# Side-chain swaps in a nanobody against a CYTH domain protein

The surface covered by the binder was a stretch of β-strands rich in aromatic and aliphatic side chains, bordered by a leucine-rich helix and several loops. It belonged to a CYTH domain-containing protein from Oscillatoriales, and the binder was a 114-residue nanobody.

Target sequence: MQTLLTLEVRWFESGKIPQVIEKWFTTACPGELSRGVEEREDQYFYTPGCECLNLKLREGKLELKWRQTQLEIDSFQDSNWQGRVERWLKWSYQDSISENLIQLLGTGDQPIVKIGKKRRQRYYQDVECELTQLTFDQYQSWWSLGFEMEETQTLGRTHFQEVVSKMIKSYPETAFDIVNSNAYPSWLLEQVFSSHLQDKSNY

Starting nanobody: QVQLVETGGGLVQPGGSLRLSCTASGFTFSDAITTWYRQAPGKQRELVAVIEPGDGRTNYTDSVRGRFTISRDNTKNMVYLQMNSLKPEDTAVYYCNVLPLDSWGQGTQVTVSS

Folding the sequences together gives this model.
Amino acid sequence: MQTLLTLEVRWFESGKIPQVIEKWFTTACPGELSRGVEEREDQYFYTPGCECLNLKLREGKLELKWRQTQLEIDSFQDSNWQGRVERWLKWSYQDSISENLIQLLGTGDQPIVKIGKKRRQRYYQDVECELTQLTFDQYQSWWSLGFEMEETQTLGRTHFQEVVSKMIKSYPETAFDIVNSNAYPSWLLEQVFSSHLQDKSNY
Amino acid sequence: QVQLVETGGGLVQPGGSLRLSCTASGFTFSDAITTWYRQAPGKQRELVAVIEPGDGRTNYTDSVRGRFTISRDNTKNMVYLQMNSLKPEDTAVYYCNVLPLDSWGQGTQVTVSS
Repeated sequence: MQTLLTLEVRWFESGKIPQVIEKWFTTACPGELSRGVEEREDQYFYTPGCECLNLKLREGKLELKWRQTQLEIDSFQDSNWQGRVERWLKWSYQDSISENLIQLLGTGDQPIVKIGKKRRQRYYQDVECELTQLTFDQYQSWWSLGFEMEETQTLGRTHFQEVVSKMIKSYPETAFDIVNSNAYPSWLLEQVFSSHLQDKSNY
Repeated sequence: QVQLVETGGGLVQPGGSLRLSCTASGFTFSDAITTWYRQAPGKQRELVAVIEPGDGRTNYTDSVRGRFTISRDNTKNMVYLQMNSLKPEDTAVYYCNVLPLDSWGQGTQVTVSS
């Protein structure tokens, strides 16, 4: 099992990534751009009554993300931006354990949703920025802009805030507000699982 | 059908200790990711501790690390949360759960008050 402690902030918006934002991300945003679009499908499991836990299956590997701390709302040195910085712990299970857990999870009545992801990444001064197109339920489209950084003794909240501030400085559209700021568990609960639970709430 | 029952809560002074117990019907804890959660009045439920199946590796939220210990007794099919050096901020209803369970038990109240 591998563990990683991170600081994260993320926003979600319905629809497709606007072309102007994709152009900003591929041309003007600072940092090293990843080699192209990464395409993946993640399966998310319902985590009962808890927005602090995210359980997902990616390419046969099980990952558990667990919110350690929800920090204050941050403007990233720009009063038009508002996002909630959170501290997360990610547990990645070894393949043998993941196979056993996958079999157990596959026998339950729990809602499982598949999220298609097409993402680009930038890496700048220890911070990874992700621009992701999300698809689910065949026709639903959302997108997200997320920032994350491994937290260490020398890399903490102040560094994260300063770098995110630099990366969003040239953002070409209306700044994201706190109402768009979620982690995946909260977004899944509000937009994905609640629809599935309502459809499957018969006995 | 899986059912989980939490016991061991109570009133305790700051600095005191409590041991919570989780019992289950319908499955074996050594096969599941088992978790302890807590919910304080007016707050969302938060994850406190996790024990993985198999070799039983554990992890904790920062506010309890070093004070709380999750453990599993495979012989009795039970999971515990040992809570030491309790603080008023630990006051909450505590729940155990297993992933991916879709229901909650009643929980057990822990109150830390002078």

All structures and binding effects described here came from computation, not from measurement. Residues were numbered sequentially along each chain, not by an antibody scheme. Each variant was built on and compared with the baseline, the best design up to that point.

## P100F

The model suggested that P100F left affinity about where it was. In the binder's CDR3, Pro100 had rested on target Leu105, and the larger phenylalanine also reached target Leu55. Meanwhile, binder Val50 and Asn59 lost contact with target Trp91, and Asn59 also left target Trp66, which may have cancelled the gain. The starting design remained the baseline.

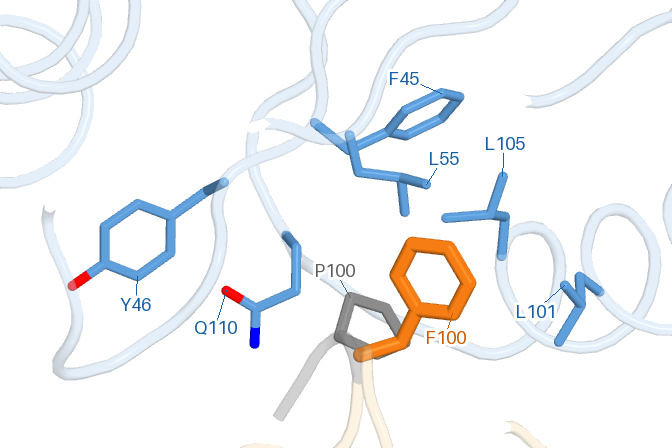
P100F, with the old side chain in gray, the new one in orange and target residues, including Leu55 and Leu105, in blue. Only one of the repeated predictions is pictured each time, with dashes for its possible hydrogen bonds; the text counts only contacts that most of the models share.

## T58M/P100N

T58M/P100N was roughly neutral for predicted binding. Binder position 58, in CDR2, only grazed target Trp91 as either threonine or methionine, and Asn100 lay against target Leu105 as proline had. Neither side chain found a new partner, and the swaps were not kept.

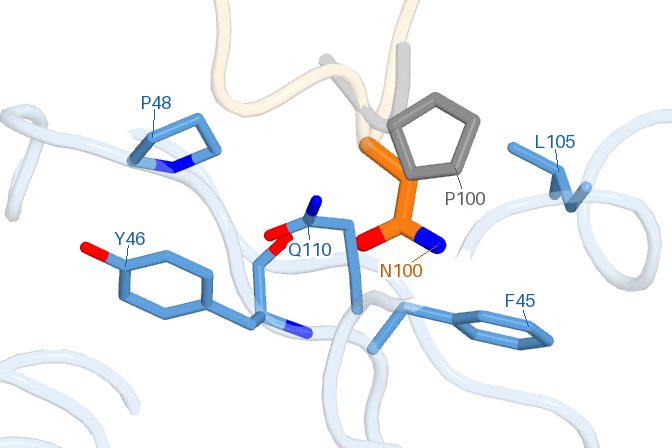
P100N near target Phe45, Leu105 and Gln110.

## L99I/D102G

With L99I/D102G applied, modelled binding was enhanced. In CDR3, Leu99 had touched target Leu53, whereas Ile99 settled against target Leu55 and Leu64, and binder Leu101 took over the Leu53 contact. Gly102 gave up the aspartate's contact with target Gln110. A better fit among the leucines or the removal of a charge could have helped, but the paired swaps did not separate these effects. This variant became the baseline.

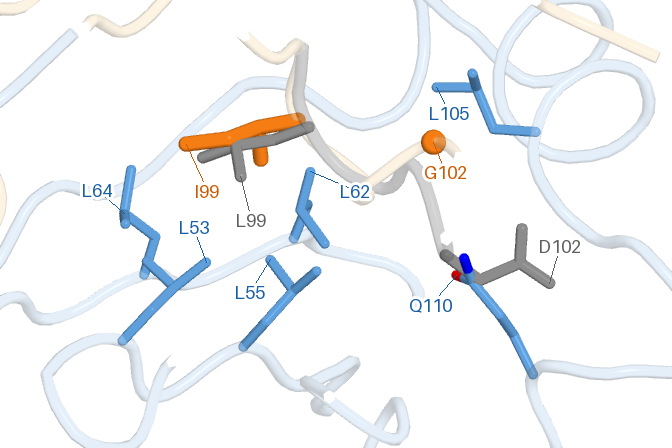
L99I/D102G, with the old binder laid onto the new pose, near target Leu53, Leu55, Leu64 and Gln110.

## R57K/P100D

By the model's reckoning, R57K/P100D was a far weaker binder than the baseline. The variant could not be placed reliably on the target, so its contacts were unknown. Beforehand, Arg57 in CDR2 had only brushed target Met1 and Thr3, while Pro100 sat among target Phe45, Leu55 and Leu105. The cost of burying a carboxylate in that oily patch seemed the likelier cause, although the lysine could not be excluded. Both swaps were dropped.

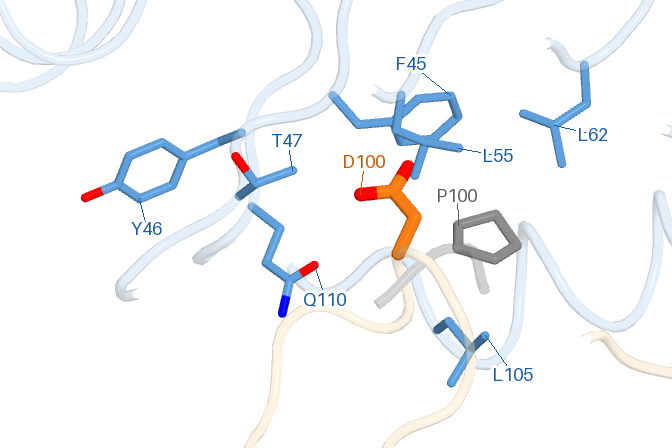
P100D, with the variant laid onto the earlier design's pose, among target Phe45, Leu55 and Leu105.

## V50P

The V50P form was predicted to grip the target far more tightly. In CDR2, proline lay against target Trp66 and Trp91, just as valine had, but the binder shifted. Its Ile33 and Thr35 now met target Trp66, and its Tyr37 formed a hydrogen bond to that residue. Proline rings sit well on aromatic faces, and this compact one may have let its neighbors close around the tryptophan. V50P joined the baseline.

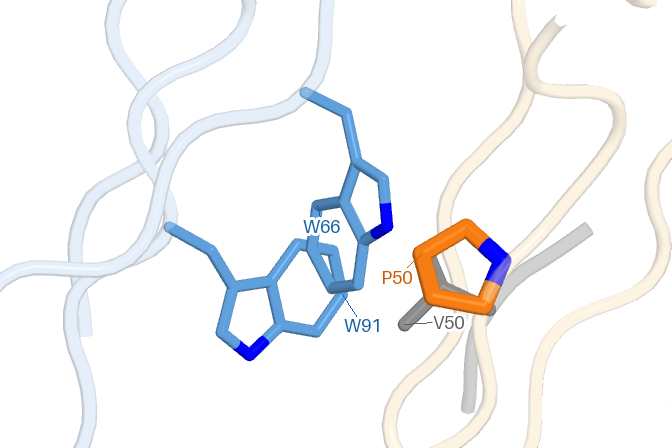
V50P beside target Trp66 and Trp91.

## E52M/I99A

There was reason to expect that E52M/I99A made binding much weaker. In CDR2, Met52 kept the glutamate's contact with target Trp91 and added Trp66. Binder Ile99, however, had spanned target Leu53, Leu55, Leu64 and Trp66, and alanine merely skimmed target Leu101. The binder moved and lost framework hydrogen bonds to target Glu51 and Gly49. An emptied hydrophobic pocket was a plausible cause, though either swap could have contributed. Neither was kept.

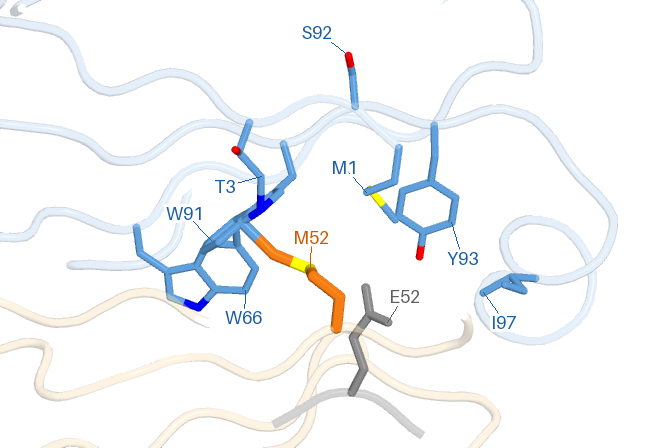
E52M near target Trp66, Trp91 and Tyr93.

## T58I

The model suggested that T58I left affinity far lower than before. Isoleucine pressed on target Trp91, which threonine had hardly reached, and the binder shifted, losing contacts with target Glu51, Met1 and Thr47. Methionine, tolerated here in an earlier paired swap, had stayed at the margin, so firmer contact at this spot may have displaced the rest of the interface. Thr58 stayed.

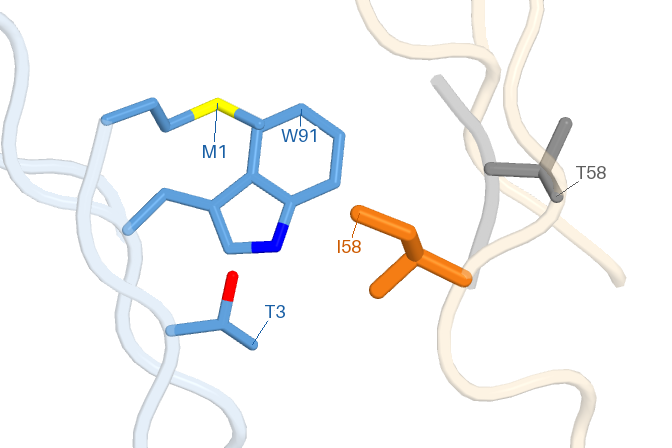
T58I near target Met1, Thr3 and Trp91.

## E52L

E52L amounted to a large downgrade in predicted binding. Leucine touched target Tyr93 as well as the glutamate's partner, Trp91, but the pose changed and binder Ile33 and Thr35 came away from target Trp66. Both variants with a nonpolar residue at position 52 had shifted and fared badly, suggesting that the polar glutamate helped set the binder's position. It was retained.

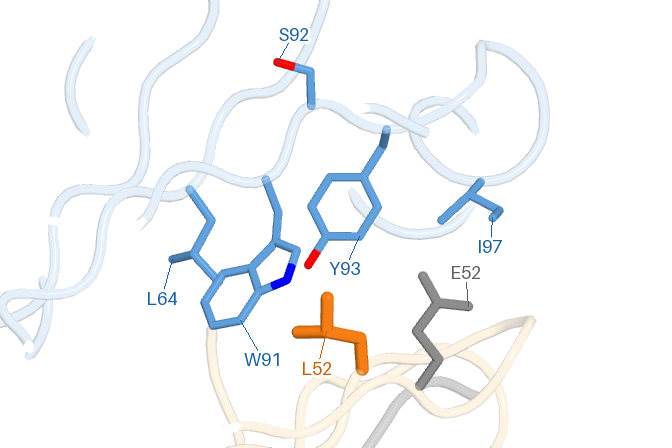
E52L near target Leu64, Trp91 and Tyr93.

## I33Y

With I33Y applied, computed binding was sharply reduced. In CDR1, isoleucine had contacted target Trp66, Tyr93 and Leu101, and tyrosine added target Leu64 and Trp91. Elsewhere, binder Gln44 and Arg45 lost their hydrogen bonds to target Glu51 and the Gly49 backbone. The bulky ring may have gained its local contacts at the expense of the framework's fit. The baseline was unchanged.

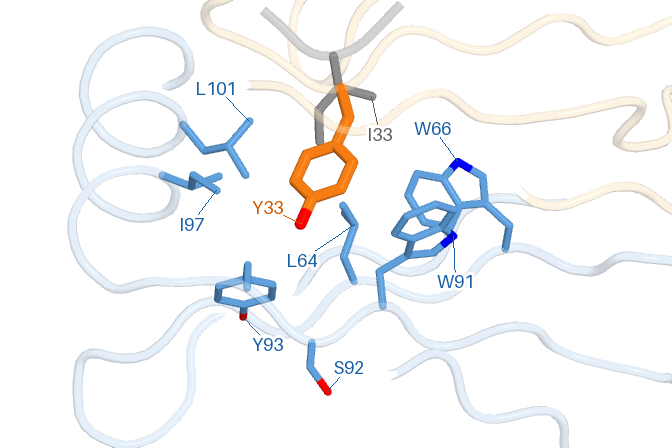
I33Y among target Leu64, Trp66, Trp91, Tyr93 and Leu101.

## T35F

By the model's reckoning, T35F bound much more weakly than the baseline. The small CDR1 threonine had sat against target Trp66, whereas phenylalanine met target Leu53 instead. The binder shifted, and Trp66 also lost its contact with binder Ile33 and its hydrogen bond with binder Tyr37. The ring was probably too large for this space, and the swap was discarded.

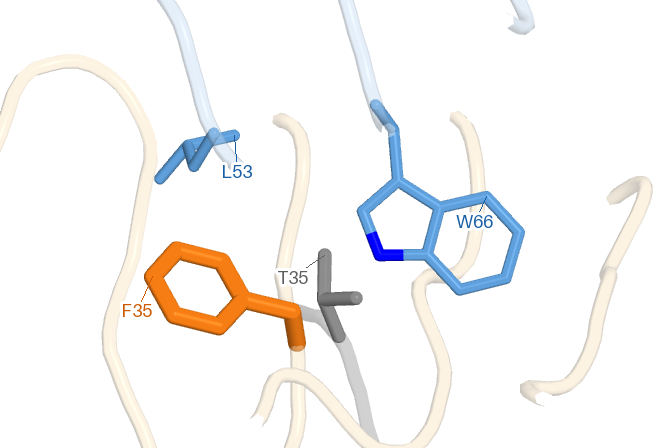
T35F beside target Leu53 and Trp66.

## T35I

The T35I form was predicted to hold the target far less tightly. Isoleucine is branched like threonine, yet it lost target Trp66 and only brushed target Leu64. The Ile33 contact and Tyr37 hydrogen bond from the binder to Trp66 disappeared again. Together with T35F, this suggested that position 35 needed threonine's small size, its hydroxyl or both. Thr35 stayed.

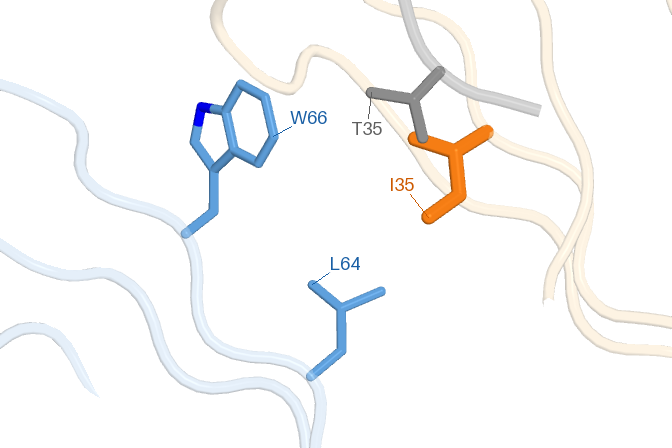
T35I beside target Leu64 and Trp66.

## L101T

L101T was expected to make binding much weaker. The binder's Leu101, in CDR3, had lain against target Thr47 and Leu53 while its backbone hydrogen-bonded to target Gln110. Threonine preserved that bond but lost both packing contacts, presumably because it was shorter and more polar. The swap was not carried forward.

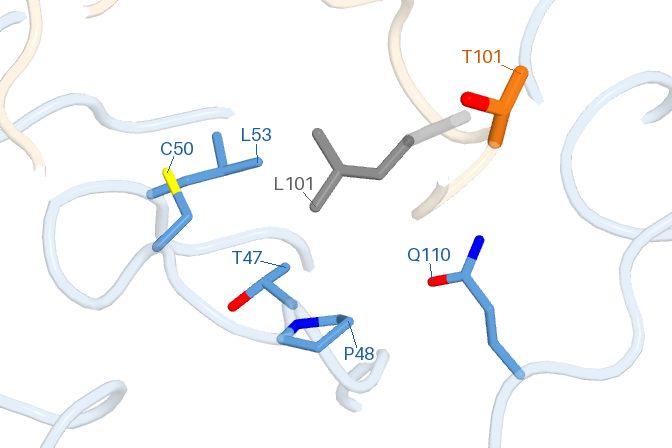
L101T near target Thr47, Leu53 and Gln110.

## L101W

The model suggested that L101W left affinity far below the baseline's. Tryptophan kept all of leucine's contacts and added target Cys50, so local packing did not explain the drop. As with threonine, binder Arg45 lost its hydrogen bond to the target Gly49 backbone, a hint that this pose depended on leucine's particular shape. The baseline kept leucine.

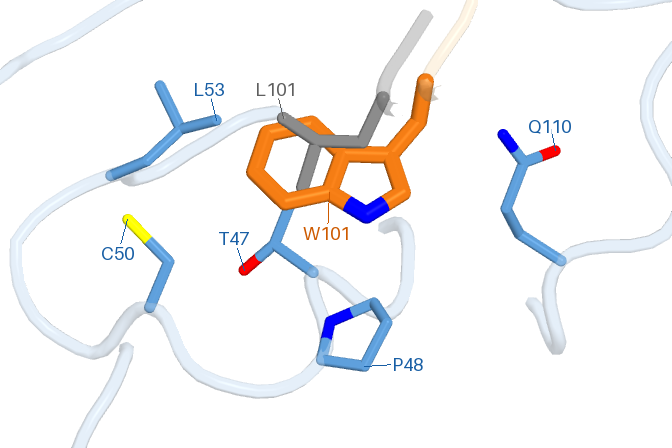
L101W near target Thr47, Cys50, Leu53 and Gln110.

## P100F on the V50P/L99I/D102G baseline

Here P100F was an upgrade to predicted binding. Proline had touched target Leu104 and Leu105, while phenylalanine reached into a hydrophobic pocket formed by target Phe45, Leu55, Ile97, Ile102 and Leu105. The binder shifted, bringing its Val2 and Phe27 onto target Leu105 and its Ala32 onto target Leu101, although some contacts lapsed, including that of binder Thr35 with target Trp66. The same swap had been neutral in the starting design, so the intervening changes apparently let the ring fit more usefully. It joined the baseline.

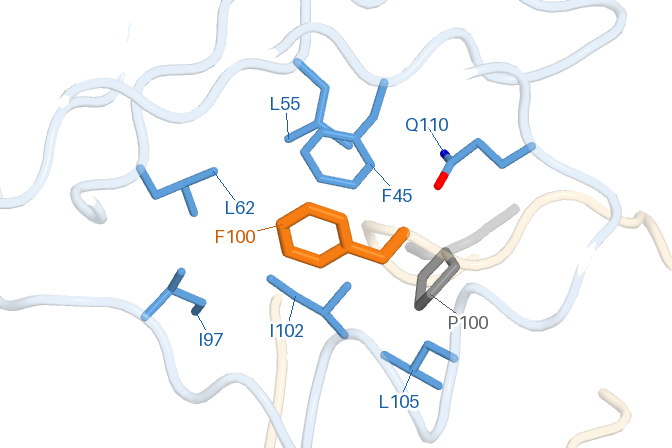
P100F among target Phe45, Leu55, Ile97, Ile102 and Leu105.

## G26N

With G26N applied, modelled binding was reduced. Gly26 in CDR1 had been just within reach of target Leu104, and asparagine made no lasting contact. Binder Glu52 also lost a hydrogen bond to target Tyr93. Glycine may have allowed a favorable loop shape, but the local contacts gave no clear explanation. Gly26 was retained.

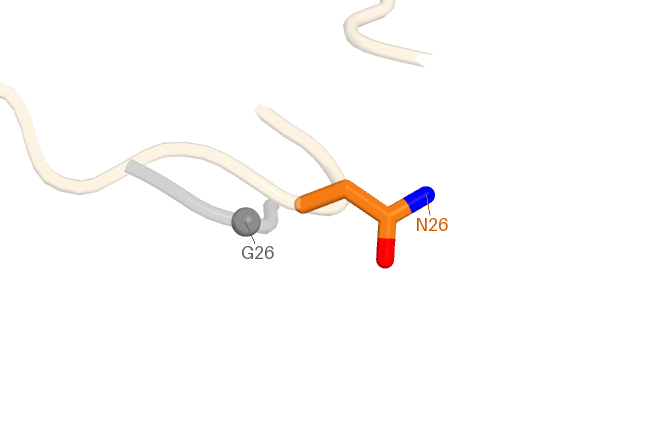
G26N, with no target residue close enough to be drawn.

## N59D/F100R

By the model's reckoning, N59D/F100R was a weaker binder than the baseline. In CDR2, Asp59 kept asparagine's contact with target Leu89 and added Trp91. Binder Arg100 still touched target Phe45 and Leu105 and formed hydrogen bonds to the backbone of target Leu105 and Gln110, but it gave up target Leu55, Ile97 and Ile102. The new bonds probably did not repay the lost burial, though the aspartate's share was unresolved. Both swaps were dropped.

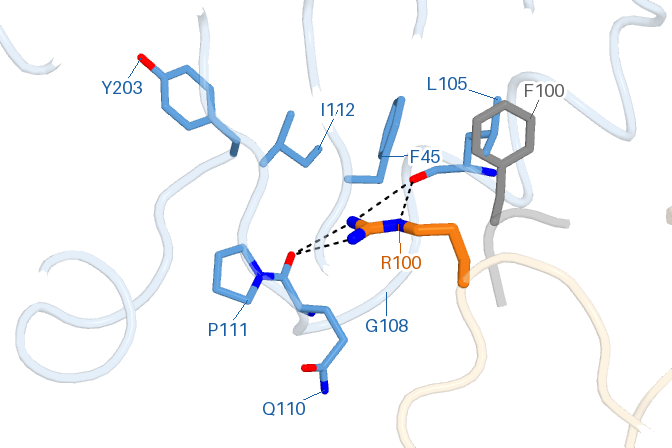
F100R near target Phe45, Leu105, Gln110 and Ile112.

## G102D

The G102D form was predicted to grip far less tightly. Binder Gly102 had made only glancing contact with target Pro48, Leu105 and Gln110, and restoring the original aspartate left no dependable bound structure to inspect. Crowding, lost backbone freedom or repulsion from nearby target Asp109 were all possible. The result supported glycine in this baseline, where it stayed, without settling its share of the earlier L99I/D102G gain.

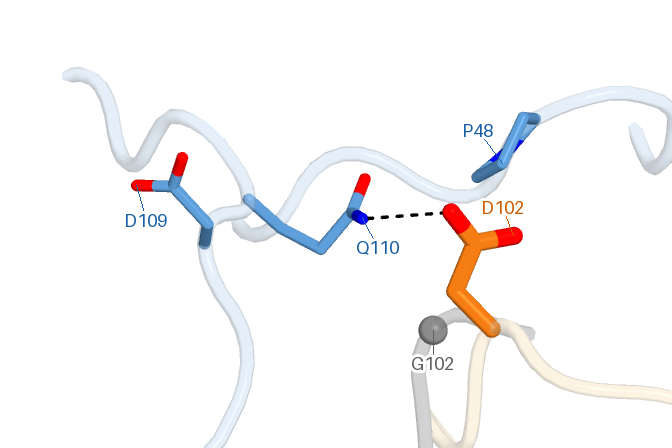
G102D near target Pro48, Asp109 and Gln110.

## L101R

There was reason to expect that L101R made binding neither stronger nor weaker. In this baseline, binder Leu101 only skirted target Thr47, Leu105 and Gln110, and arginine was similarly loose beside target Thr47, Asp109 and Gln110. The shift accompanying P100F had apparently made a once sensitive position more peripheral. The baseline stood.

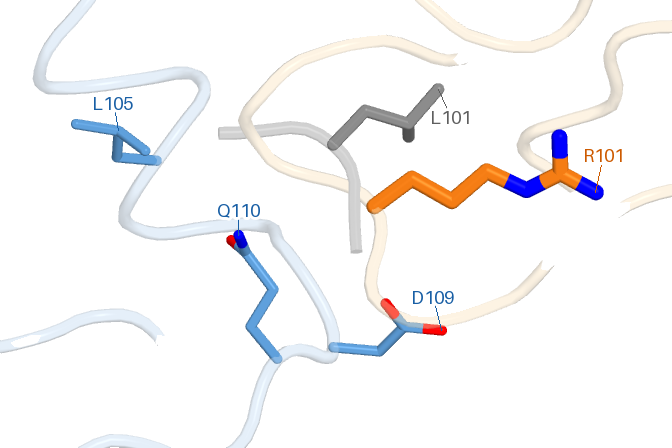
L101R near target Leu105, Asp109 and Gln110.

## V50P/L99I/P100F/D102G

The best design overall carried V50P/L99I/P100F/D102G. It was predicted to bind far better than the starting nanobody, and its interface was modelled with confidence.

Final nanobody: QVQLVETGGGLVQPGGSLRLSCTASGFTFSDAITTWYRQAPGKQRELVAPIEPGDGRTNYTDSVRGRFTISRDNTKNMVYLQMNSLKPEDTAVYYCNVIFLGSWGQGTQVTVSS

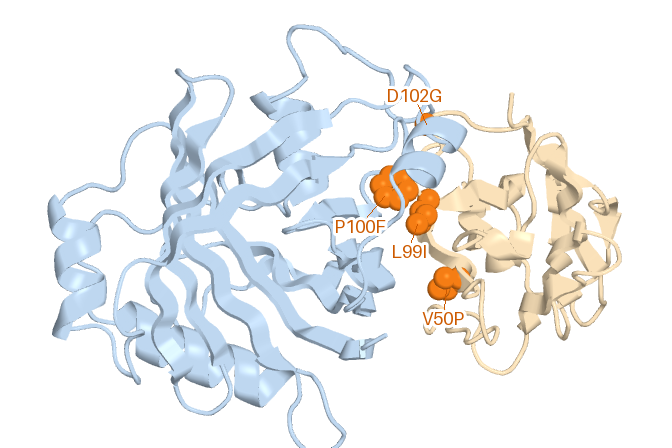
The whole final complex, with the target in pale blue, the binder in pale orange and the side chains that differ from the start as orange spheres.

## What the target wanted from a binder

The predictions favored a close fit to two hydrophobic areas. Against target Trp66, Trp91 and Tyr93, they favored compact binder residues, namely Pro50, Ile33 and nearby Thr35, with hydrogen bonds from Tyr37 and Glu52. Around target Phe45, Leu55 and Leu105, they favored a CDR3 with an aromatic ring at position 100, a sizeable aliphatic residue at 99 and glycine at 102. At the rim, binder Gln44 hydrogen-bonded to target Glu51 and Arg67, and binder Trp104 to the backbone of target Pro48.

They disfavored extra bulk at binder positions 33 and 35, a nonpolar residue at 52, isoleucine at 58, asparagine at 26 and aspartate at 102. Alanine at 99 and charge at 100 also fared poorly, though only paired swaps tested them. Added contacts at one residue often came with weaker predicted binding when others were lost elsewhere, and the results at positions 100 and 101 suggested that a position was worth testing again once the pose had moved.